Scientist: The target is a bacterial acylphosphatase, a small enzyme that hydrolyzes acyl phosphates. Its sequence is: MKRFRCYFSGRVQGVGFRFYVERAALGFPGLTGFVRNLADGRVEVVAEAEGPVLDAFLEALRGGDLGRNVRRLEVLEEKATGAFADFRITF

The starting binder is a nanobody, numbered sequentially along its chain: QVQLVESGGGLVQPGGSLRLSCAASRSITNLVYVGWYRQAPGKERESVASHTKSGVTLYADSVKGRFTISRDNAKNTVYLQMNSLKPEDTAVYYCTTFDAGSGEVSWGQGTQVTVSS

Predicted structure:
Amino acid sequence: MKRFRCYFSGRVQGVGFRFYVERAALGFPGLTGFVRNLADGRVEVVAEAEGPVLDAFLEALRGGDLGRNVRRLEVLEEKATGAFADFRITF
Amino acid sequence: QVQLVESGGGLVQPGGSLRLSCAASRSITNLVYVGWYRQAPGKERESVASHTKSGVTLYADSVKGRFTISRDNAKNTVYLQMNSLKPEDTAVYYCTTFDAGSGEVSWGQGTQVTVSS
């Protein structure tokens, strides 16, 4: 069980990217966390799951039309805490 | 939107096997994932298995080594082979897909699996 904290830069706000992330998360067993817009124009994704699940999730987020609008992705590994019951959009 | 129809559910004794099928109304080759969820009585719906576009298979810890997801892109069909079934596997099983182009998640109507002696 790991936690990734991810920062997506590019054309990622106001284009449905958070809804895409939330829907993508549904296909990843045991994945929990959140996605939100940041005031600086980035999108923050925090996800907890087993490492292979997290890797596959990030691959899915880079795919498709909305994924091609991502100019930069920063990924920070943190200790998982089990803090989340599900995956949802937050504010 | 992809239409999904599940089949293959039923009543089975503990230790038994079932194979679920999910027929899709269109090509599943380029979907972000195809997968299976289940919902047991009194519990939240949970992801059981997924097969990503790139070919990665993912499983919930509770089913690893017992369940196998596969797909036949030519038939637009997703399968779940369920072996060594246990009473806690009793649930309605739903096929699900995610299409990046439309941004839509599709769900089947569900098929009941009951594991009981």
């Amino acid at each position: 069980m790991k936690r990734f904290r991810c920062y997506f830069s590019g054309r990622v706000q106001g284009v449905g990217f958070r809804f895409y992330v939330e829907r993508a998360a549904l296909g990843f067993p045991g994945l929990t966390g959140f996605v939100r817009n940041l005031a600086d124009g980035r999108v923050e994704v925090v996800a907890e799951a087993e490492g292979p699940v997290l890797d596959a999730f990030l691959e899915a987020l880079r795919g498709g039309d909305l994924g091609r609008n991502v100019r930069r992705l920063e990924v920070l590994e943190e200790k998982a805490t089990g803090a989340f019951a599900d995956f949802r959009i937050t504010f | 939107q992809v239409q999904l129809v599940e089949s293959g559910g039923g009543l089975v004794q503990p230790g038994g096997s079932l194979r679920l099928s999910c027929a899709a109304s269109r090509s599943i080759t380029n979907l972000v994932y195809v997968g299976w969820y289940r919902q047991a009585p009194g519990k939240e719906r949970e992801s059981v298995a997924s097969h990503t576009k790139s070919g990665v298979t993912l499983y919930a810890d509770s089913v690893k080594g017992r369940f196998t997801i596969s797909r036949d892109n030519a038939k637009n069909t997703v399968y779940l082979q369920m072996n060594s079934l246990k009473p806690e596997d009793t649930a309605v099983y739903y096929c699900t897909t995610f299409d990046a182009g439309s941004g839509e998640v599709s769900w089947g109507q569900g098929t009941q699996v009951t594991v009981s002696s």

Where does it sit?

Colleague: Against the target's helix carrying Tyr20, Arg23, Ala24, Leu26 and Gly27, the following loop with Phe28 and Pro29, and a neighboring helix with Val53 and Glu59. All structures and outcomes here are computed, with nothing measured in a lab.

Scientist: Is Leu58Phe, in the binder's CDR2, likely to gain or lose affinity?

Colleague: Likely to lose a great deal. Leucine nestles against the target's Phe28, Pro29 and Val53. Phenylalanine keeps these and adds Ala56, so the contacts don't explain the loss, though a rigid ring may fit less comfortably.

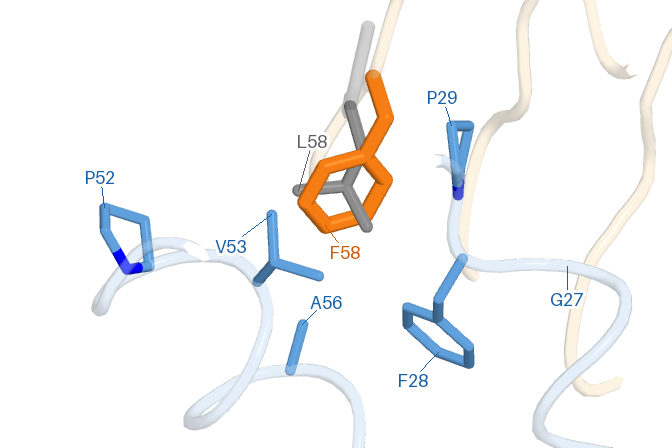
Leu58Phe near the target's Phe28, Pro29, Val53 and Ala56, with the old side chain gray, the new one orange and target residues blue. Dashes in these pictures mark polar contacts in a single prediction; some don't hold up in repeat predictions, and the text doesn't count them.

Scientist: Is the binder improved by Ser54Asp, also in CDR2?

Colleague: It appears not; predicted binding worsens sharply. Serine hydrogen-bonds to the target's Glu59, while the aspartate candidate cannot be placed reliably. The two negative charges probably repel.

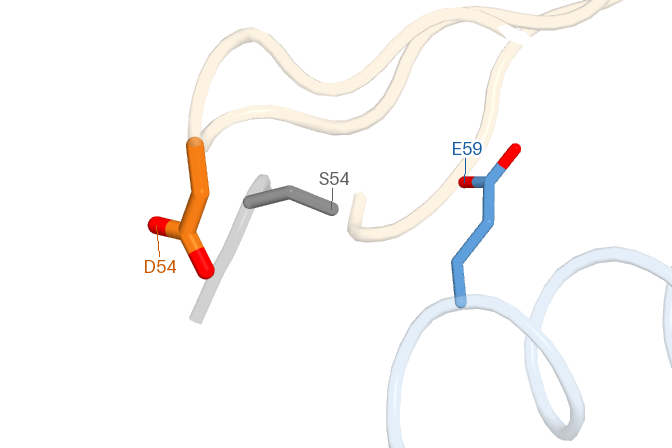
Ser54Asp beside the target's Glu59.

Scientist: Does Tyr33Trp, in CDR1, bind better or worse than the running best?

Colleague: Better, by prediction, and it becomes the running best. Tyrosine hydrogen-bonds to the target's backbone at Arg23 and Gly27 and touches Ala24, Leu26 and Gly27. Tryptophan bonds to the Ala24 backbone instead, still resting on Leu26 and Gly27. Its broader ring may cover this helix end better.

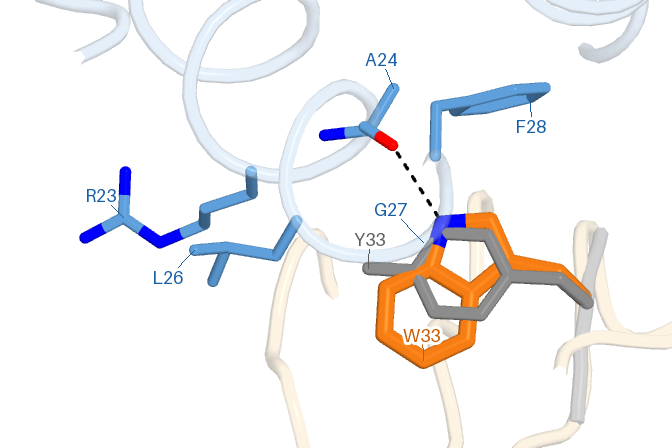
Tyr33Trp with the target's Arg23, Ala24, Leu26, Gly27 and Phe28.

Scientist: Any binding benefit from Ser50Lys in CDR2?

Colleague: None; it's a major predicted liability. Serine hydrogen-bonds to the backbone of the target's Gly27, and lysine leaves the complex without a dependable arrangement. So close an approach probably cannot accommodate a long, charged chain.

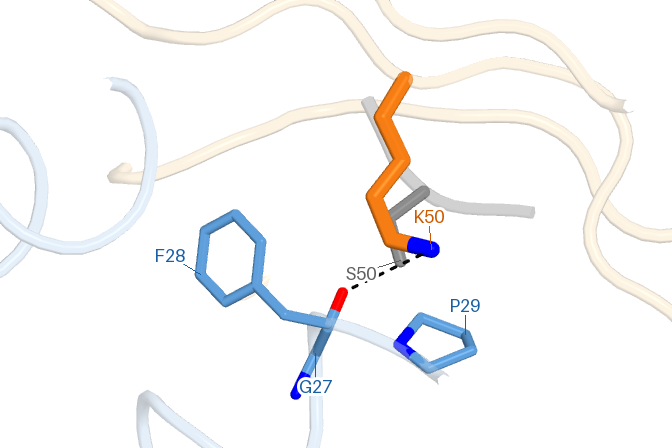
Ser50Lys near the target's Gly27, Phe28 and Pro29.

Scientist: What's Ala100Gly, in CDR3, likely to do to binding?

Colleague: Likely enhance it, so it joins Trp33 in the running best. Alanine touches the target's Tyr20, whereas glycine forms a backbone-to-backbone hydrogen bond with Asp65. The binder's Val32 also reaches Ala60, and Trp33 reaches Phe28. Glycine's flexibility may let the loop settle more favorably.

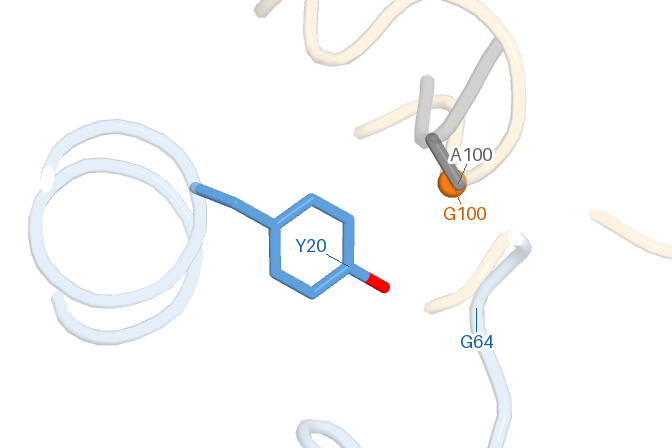
Ala100Gly near the target's Tyr20 and Gly64.

Scientist: Could you tell me whether Ser54Gly loses or gains affinity?

Colleague: Neither is predicted, so serine stays. Glycine gives up the hydrogen bond and only grazes the target's Glu59. That bond seems dispensable, which supports blaming aspartate's charge earlier.

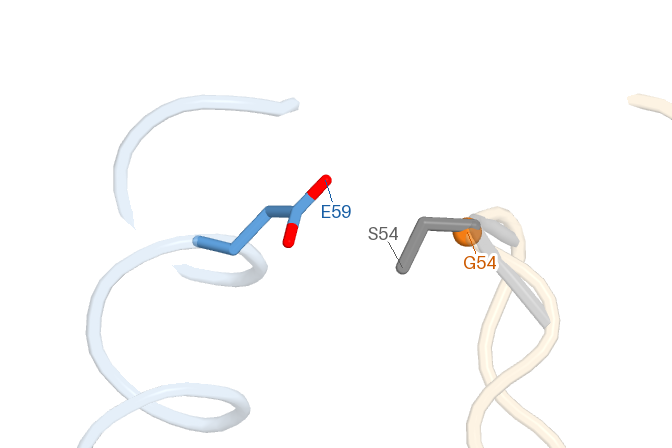
Ser54Gly beside the target's Glu59.

Scientist: Is Trp33Ser likely to gain or lose affinity?

Colleague: Likely to lose it heavily. Tryptophan bonds to the target's Ala24 backbone and covers Leu26, Gly27 and Phe28. With serine, no trustworthy binding mode emerges, presumably because it is too small to span that surface.

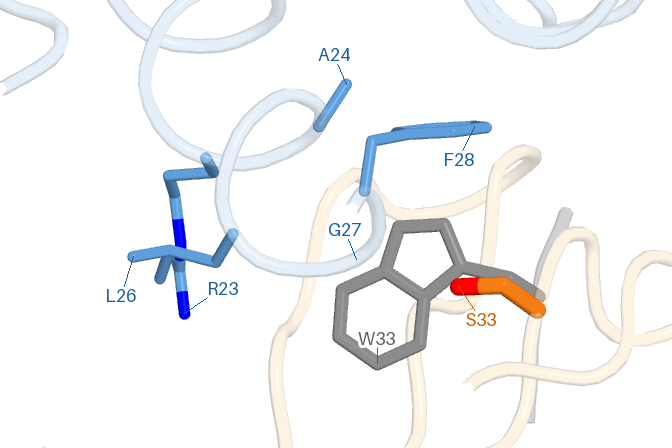
Trp33Ser with the target's Arg23, Ala24, Leu26, Gly27 and Phe28.

Scientist: Does Trp33His improve the binder?

Colleague: It appears not; modelled binding falls steeply. Histidine retains only the target's Phe28, and the binder shifts. Its Tyr37 and Ser50 lose their hydrogen bonds to the target's backbone, and Thr52 leaves Phe28. New contacts with Pro29 and Gly63 don't compensate. A small, polar ring seems insufficient.

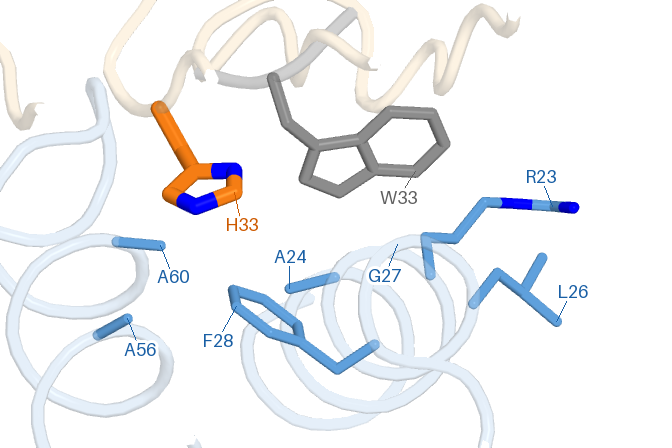
Trp33His amid the target's Ala24, Leu26, Gly27, Phe28 and Ala60.

Scientist: Would Ser50Trp bind better or worse?

Colleague: Far worse, in the prediction. Tryptophan keeps a hydrogen bond to the target's Gly27 backbone and adds contact with Pro29, so lost contacts aren't the explanation. Together with lysine, it suggests that bulk is unwelcome here.

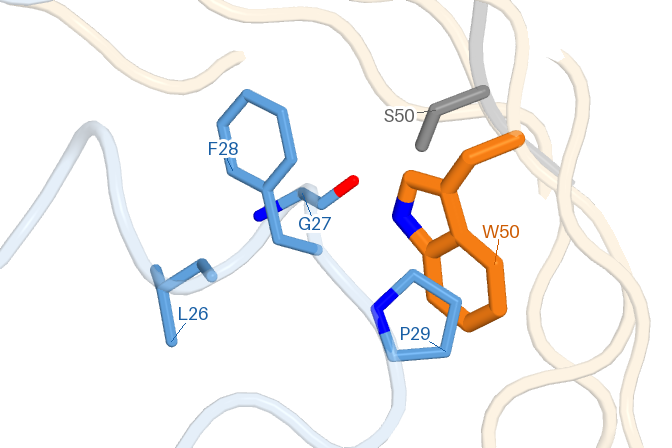
Ser50Trp near the target's Leu26, Gly27, Phe28 and Pro29.

Scientist: Any benefit from Gly100Leu?

Colleague: None; the expected penalty is large. Leucine touches the target's Tyr20, Gly64 and Asp65 but loses glycine's backbone bond. The binder's Val32 and Trp33 release Ala60 and Phe28, although Trp33 picks up Ala24 and Leu58 picks up Ala56. As with alanine, a side chain here may hinder the loop.

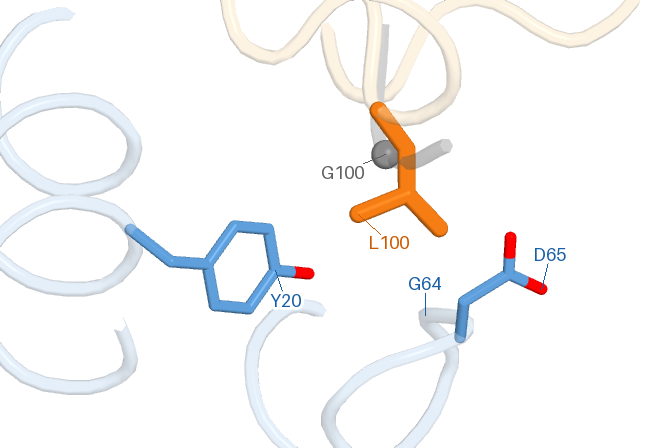
Gly100Leu near the target's Tyr20, Gly64 and Asp65.

Scientist: What's Phe98Ile, in CDR3, likely to do?

Colleague: Likely diminish binding greatly. Phenylalanine lies against the target's Tyr20, Arg23 and Ala24. Isoleucine holds no lasting contact, and the binder docks differently. A flat ring probably suits this helix face better than a short, branched chain.

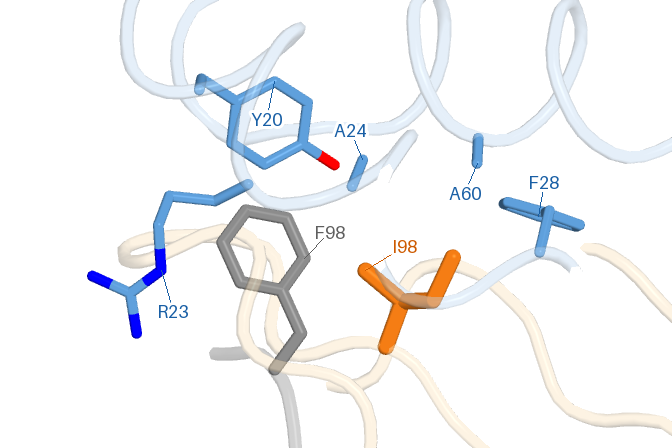
Phe98Ile with the target's Tyr20, Arg23, Ala24, Phe28 and Ala60.

Scientist: Does Trp33Met lose or gain affinity relative to the running best?

Colleague: It's predicted to lose a lot. The model finds no convincing placement once tryptophan's grip on the target's Ala24 and Leu26 through Phe28 is gone. Methionine is hydrophobic but flexible and ringless, so greasiness alone seems inadequate.

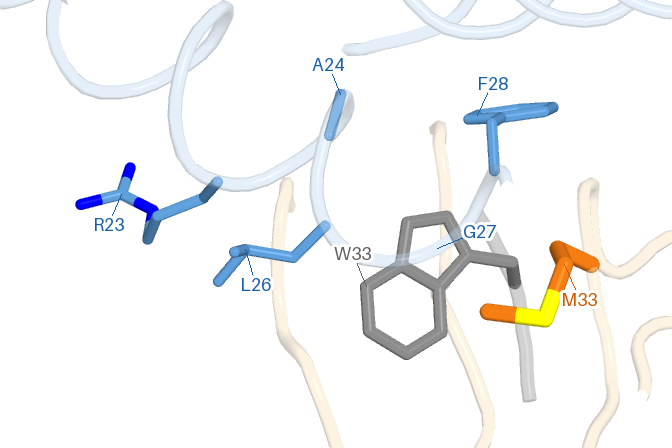
Trp33Met with the target's Arg23, Ala24, Leu26, Gly27 and Phe28.

Scientist: Is Phe98Tyr likely to gain or lose affinity?

Colleague: Likely neither, and phenylalanine stays. Tyrosine meets the same target residues, Tyr20, Arg23 and Ala24, suggesting the ring is what matters. The binder's Trp33 trades Phe28 for Ala24 contact and an Arg23 backbone bond. The links from Val32 to Ala60 and Gly100 to Asp65 disappear without evident cost.

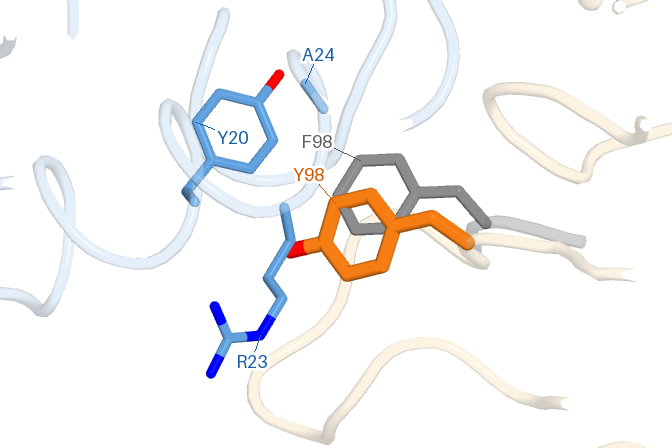
Phe98Tyr against the target's Tyr20, Arg23 and Ala24.

Scientist: Is the binder improved by Thr52Ser in CDR2?

Colleague: It appears not; computed binding worsens greatly. Threonine leans on the target's Phe28, while serine makes no consistent contact. The missing methyl group probably supplies a small but important hydrophobic fit.

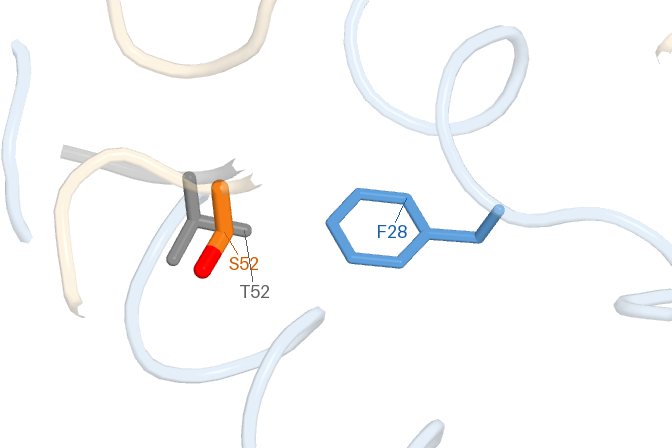
Thr52Ser beside the target's Phe28.

Scientist: Does Tyr59Phe, in the binder's CDR2, bind better or worse?

Colleague: Neither; it's predicted to be about the same, and tyrosine stays. Both rings merely brush the target's Pro29, so the hydroxyl seems to contribute little.

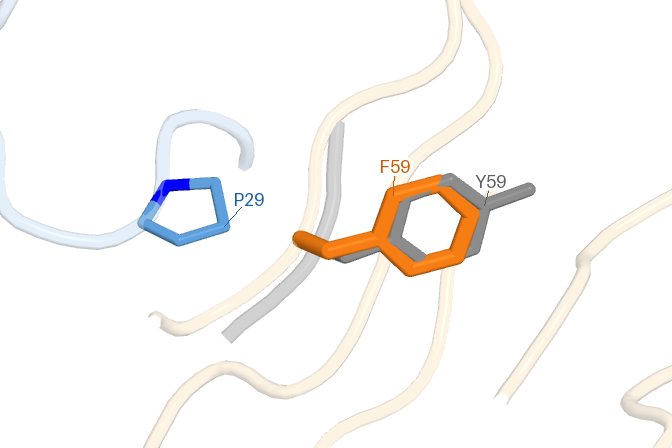
Tyr59Phe near the target's Pro29.

Scientist: Any binding benefit from Ser54Thr?

Colleague: No predicted benefit, no harm. Threonine keeps the hydrogen bond to the target's Glu59 and adds some packing against it. Small, uncharged residues look interchangeable here, and serine remains.

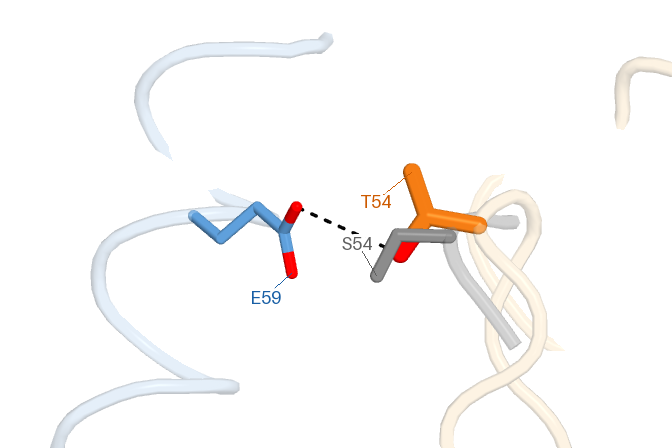
Ser54Thr beside the target's Glu59.

Scientist: What's Gly103Ile, in CDR3, likely to do to binding?

Colleague: Likely enhance it, making this candidate the running best. Glycine's backbone hydrogen-bonds to the target's Arg23; isoleucine instead reaches Gly16, Phe19 and Tyr20. Covering that aromatic patch probably drives the gain. The binder's Gly101 takes over from Gly100 in bonding to Asp65, and Leu58 gains Ala56, while Val32 and Trp33 let go of Ala60 and Phe28.

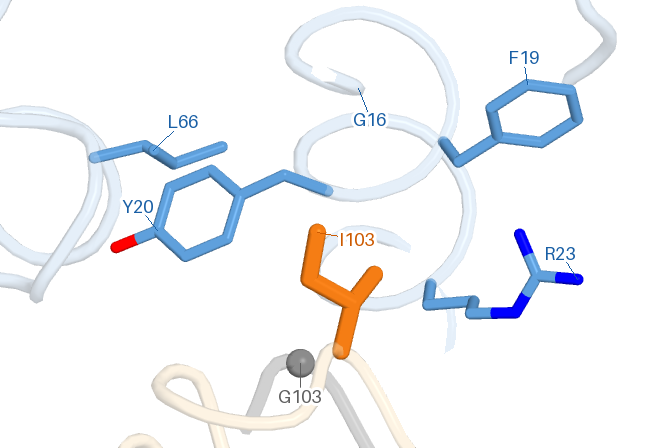
Gly103Ile with the target's Gly16, Phe19, Tyr20, Arg23 and Leu66.

Scientist: Could you tell me whether Gly101Arg, in the same loop, loses or gains affinity?

Colleague: Neither gain nor loss is expected, so glycine stays. Arginine replaces the backbone hydrogen bond to the target's Asp65 with packing and a salt bridge. If that pair is exposed to water, it may add little.

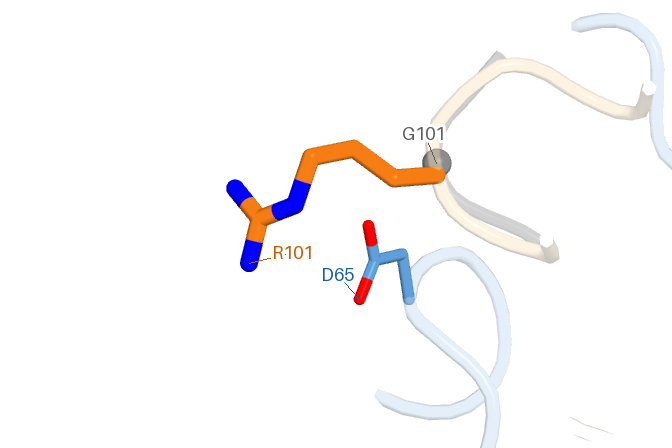
Gly101Arg beside the target's Asp65.

Scientist: Is Gly101Pro likely to gain or lose affinity?

Colleague: Likely neither; affinity probably holds, and glycine is kept. Proline lacks a backbone NH to donate and simply rests against the target's Asp65, while the binder's Trp33 regains Phe28. This position seems permissive.

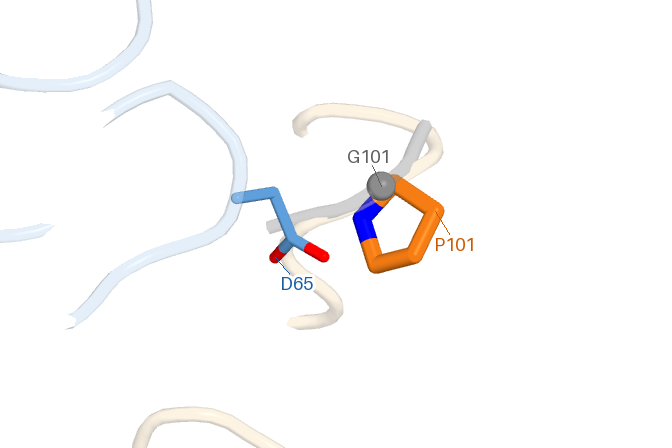
Gly101Pro beside the target's Asp65.

Scientist: Which design is best overall?

Colleague: The one with the mutations Tyr33Trp, Ala100Gly and Gly103Ile. It has a confidently modelled interface and is predicted to bind far better than the start. Its sequence is: QVQLVESGGGLVQPGGSLRLSCAASRSITNLVWVGWYRQAPGKERESVASHTKSGVTLYADSVKGRFTISRDNAKNTVYLQMNSLKPEDTAVYYCTTFDGGSIEVSWGQGTQVTVSS

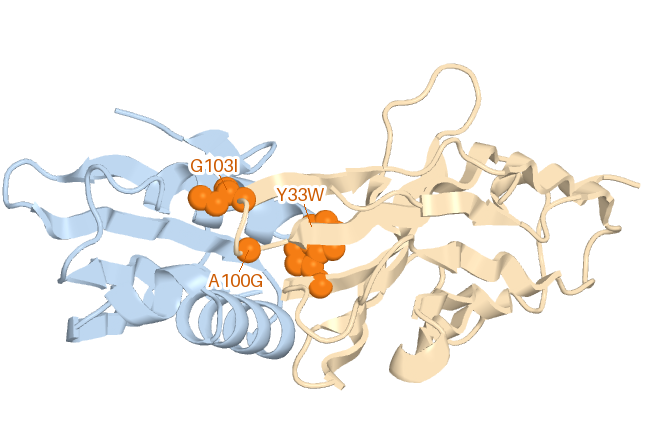
The whole final complex, with the target pale blue, the binder pale orange and side chains that differ from the start as orange spheres.

Scientist: So what does this target want from a binder?

Colleague: The predictions favor large aromatic rings against its helix: tryptophan at binder position 33 over Ala24, Leu26 and Gly27, and phenylalanine or tyrosine at 98 over Tyr20, Arg23 and Ala24. In CDR3, they also favor glycine at 100 and isoleucine at 103, reaching Phe19 and Tyr20.

Around the target's Gly27, Phe28 and Pro29, they favor a close fit from the binder's Ser50, Thr52 and Leu58. Its Tyr37, Ser47 and Val105 also make contact but were never varied. Positions 59 and 101 tolerate the changes tried, as does 54 when small and uncharged.

They disfavor shrinking 33 or 52, removing the ring at 98, adding bulk at 50, 58 or 100, and placing a negative charge opposite the target's Glu59.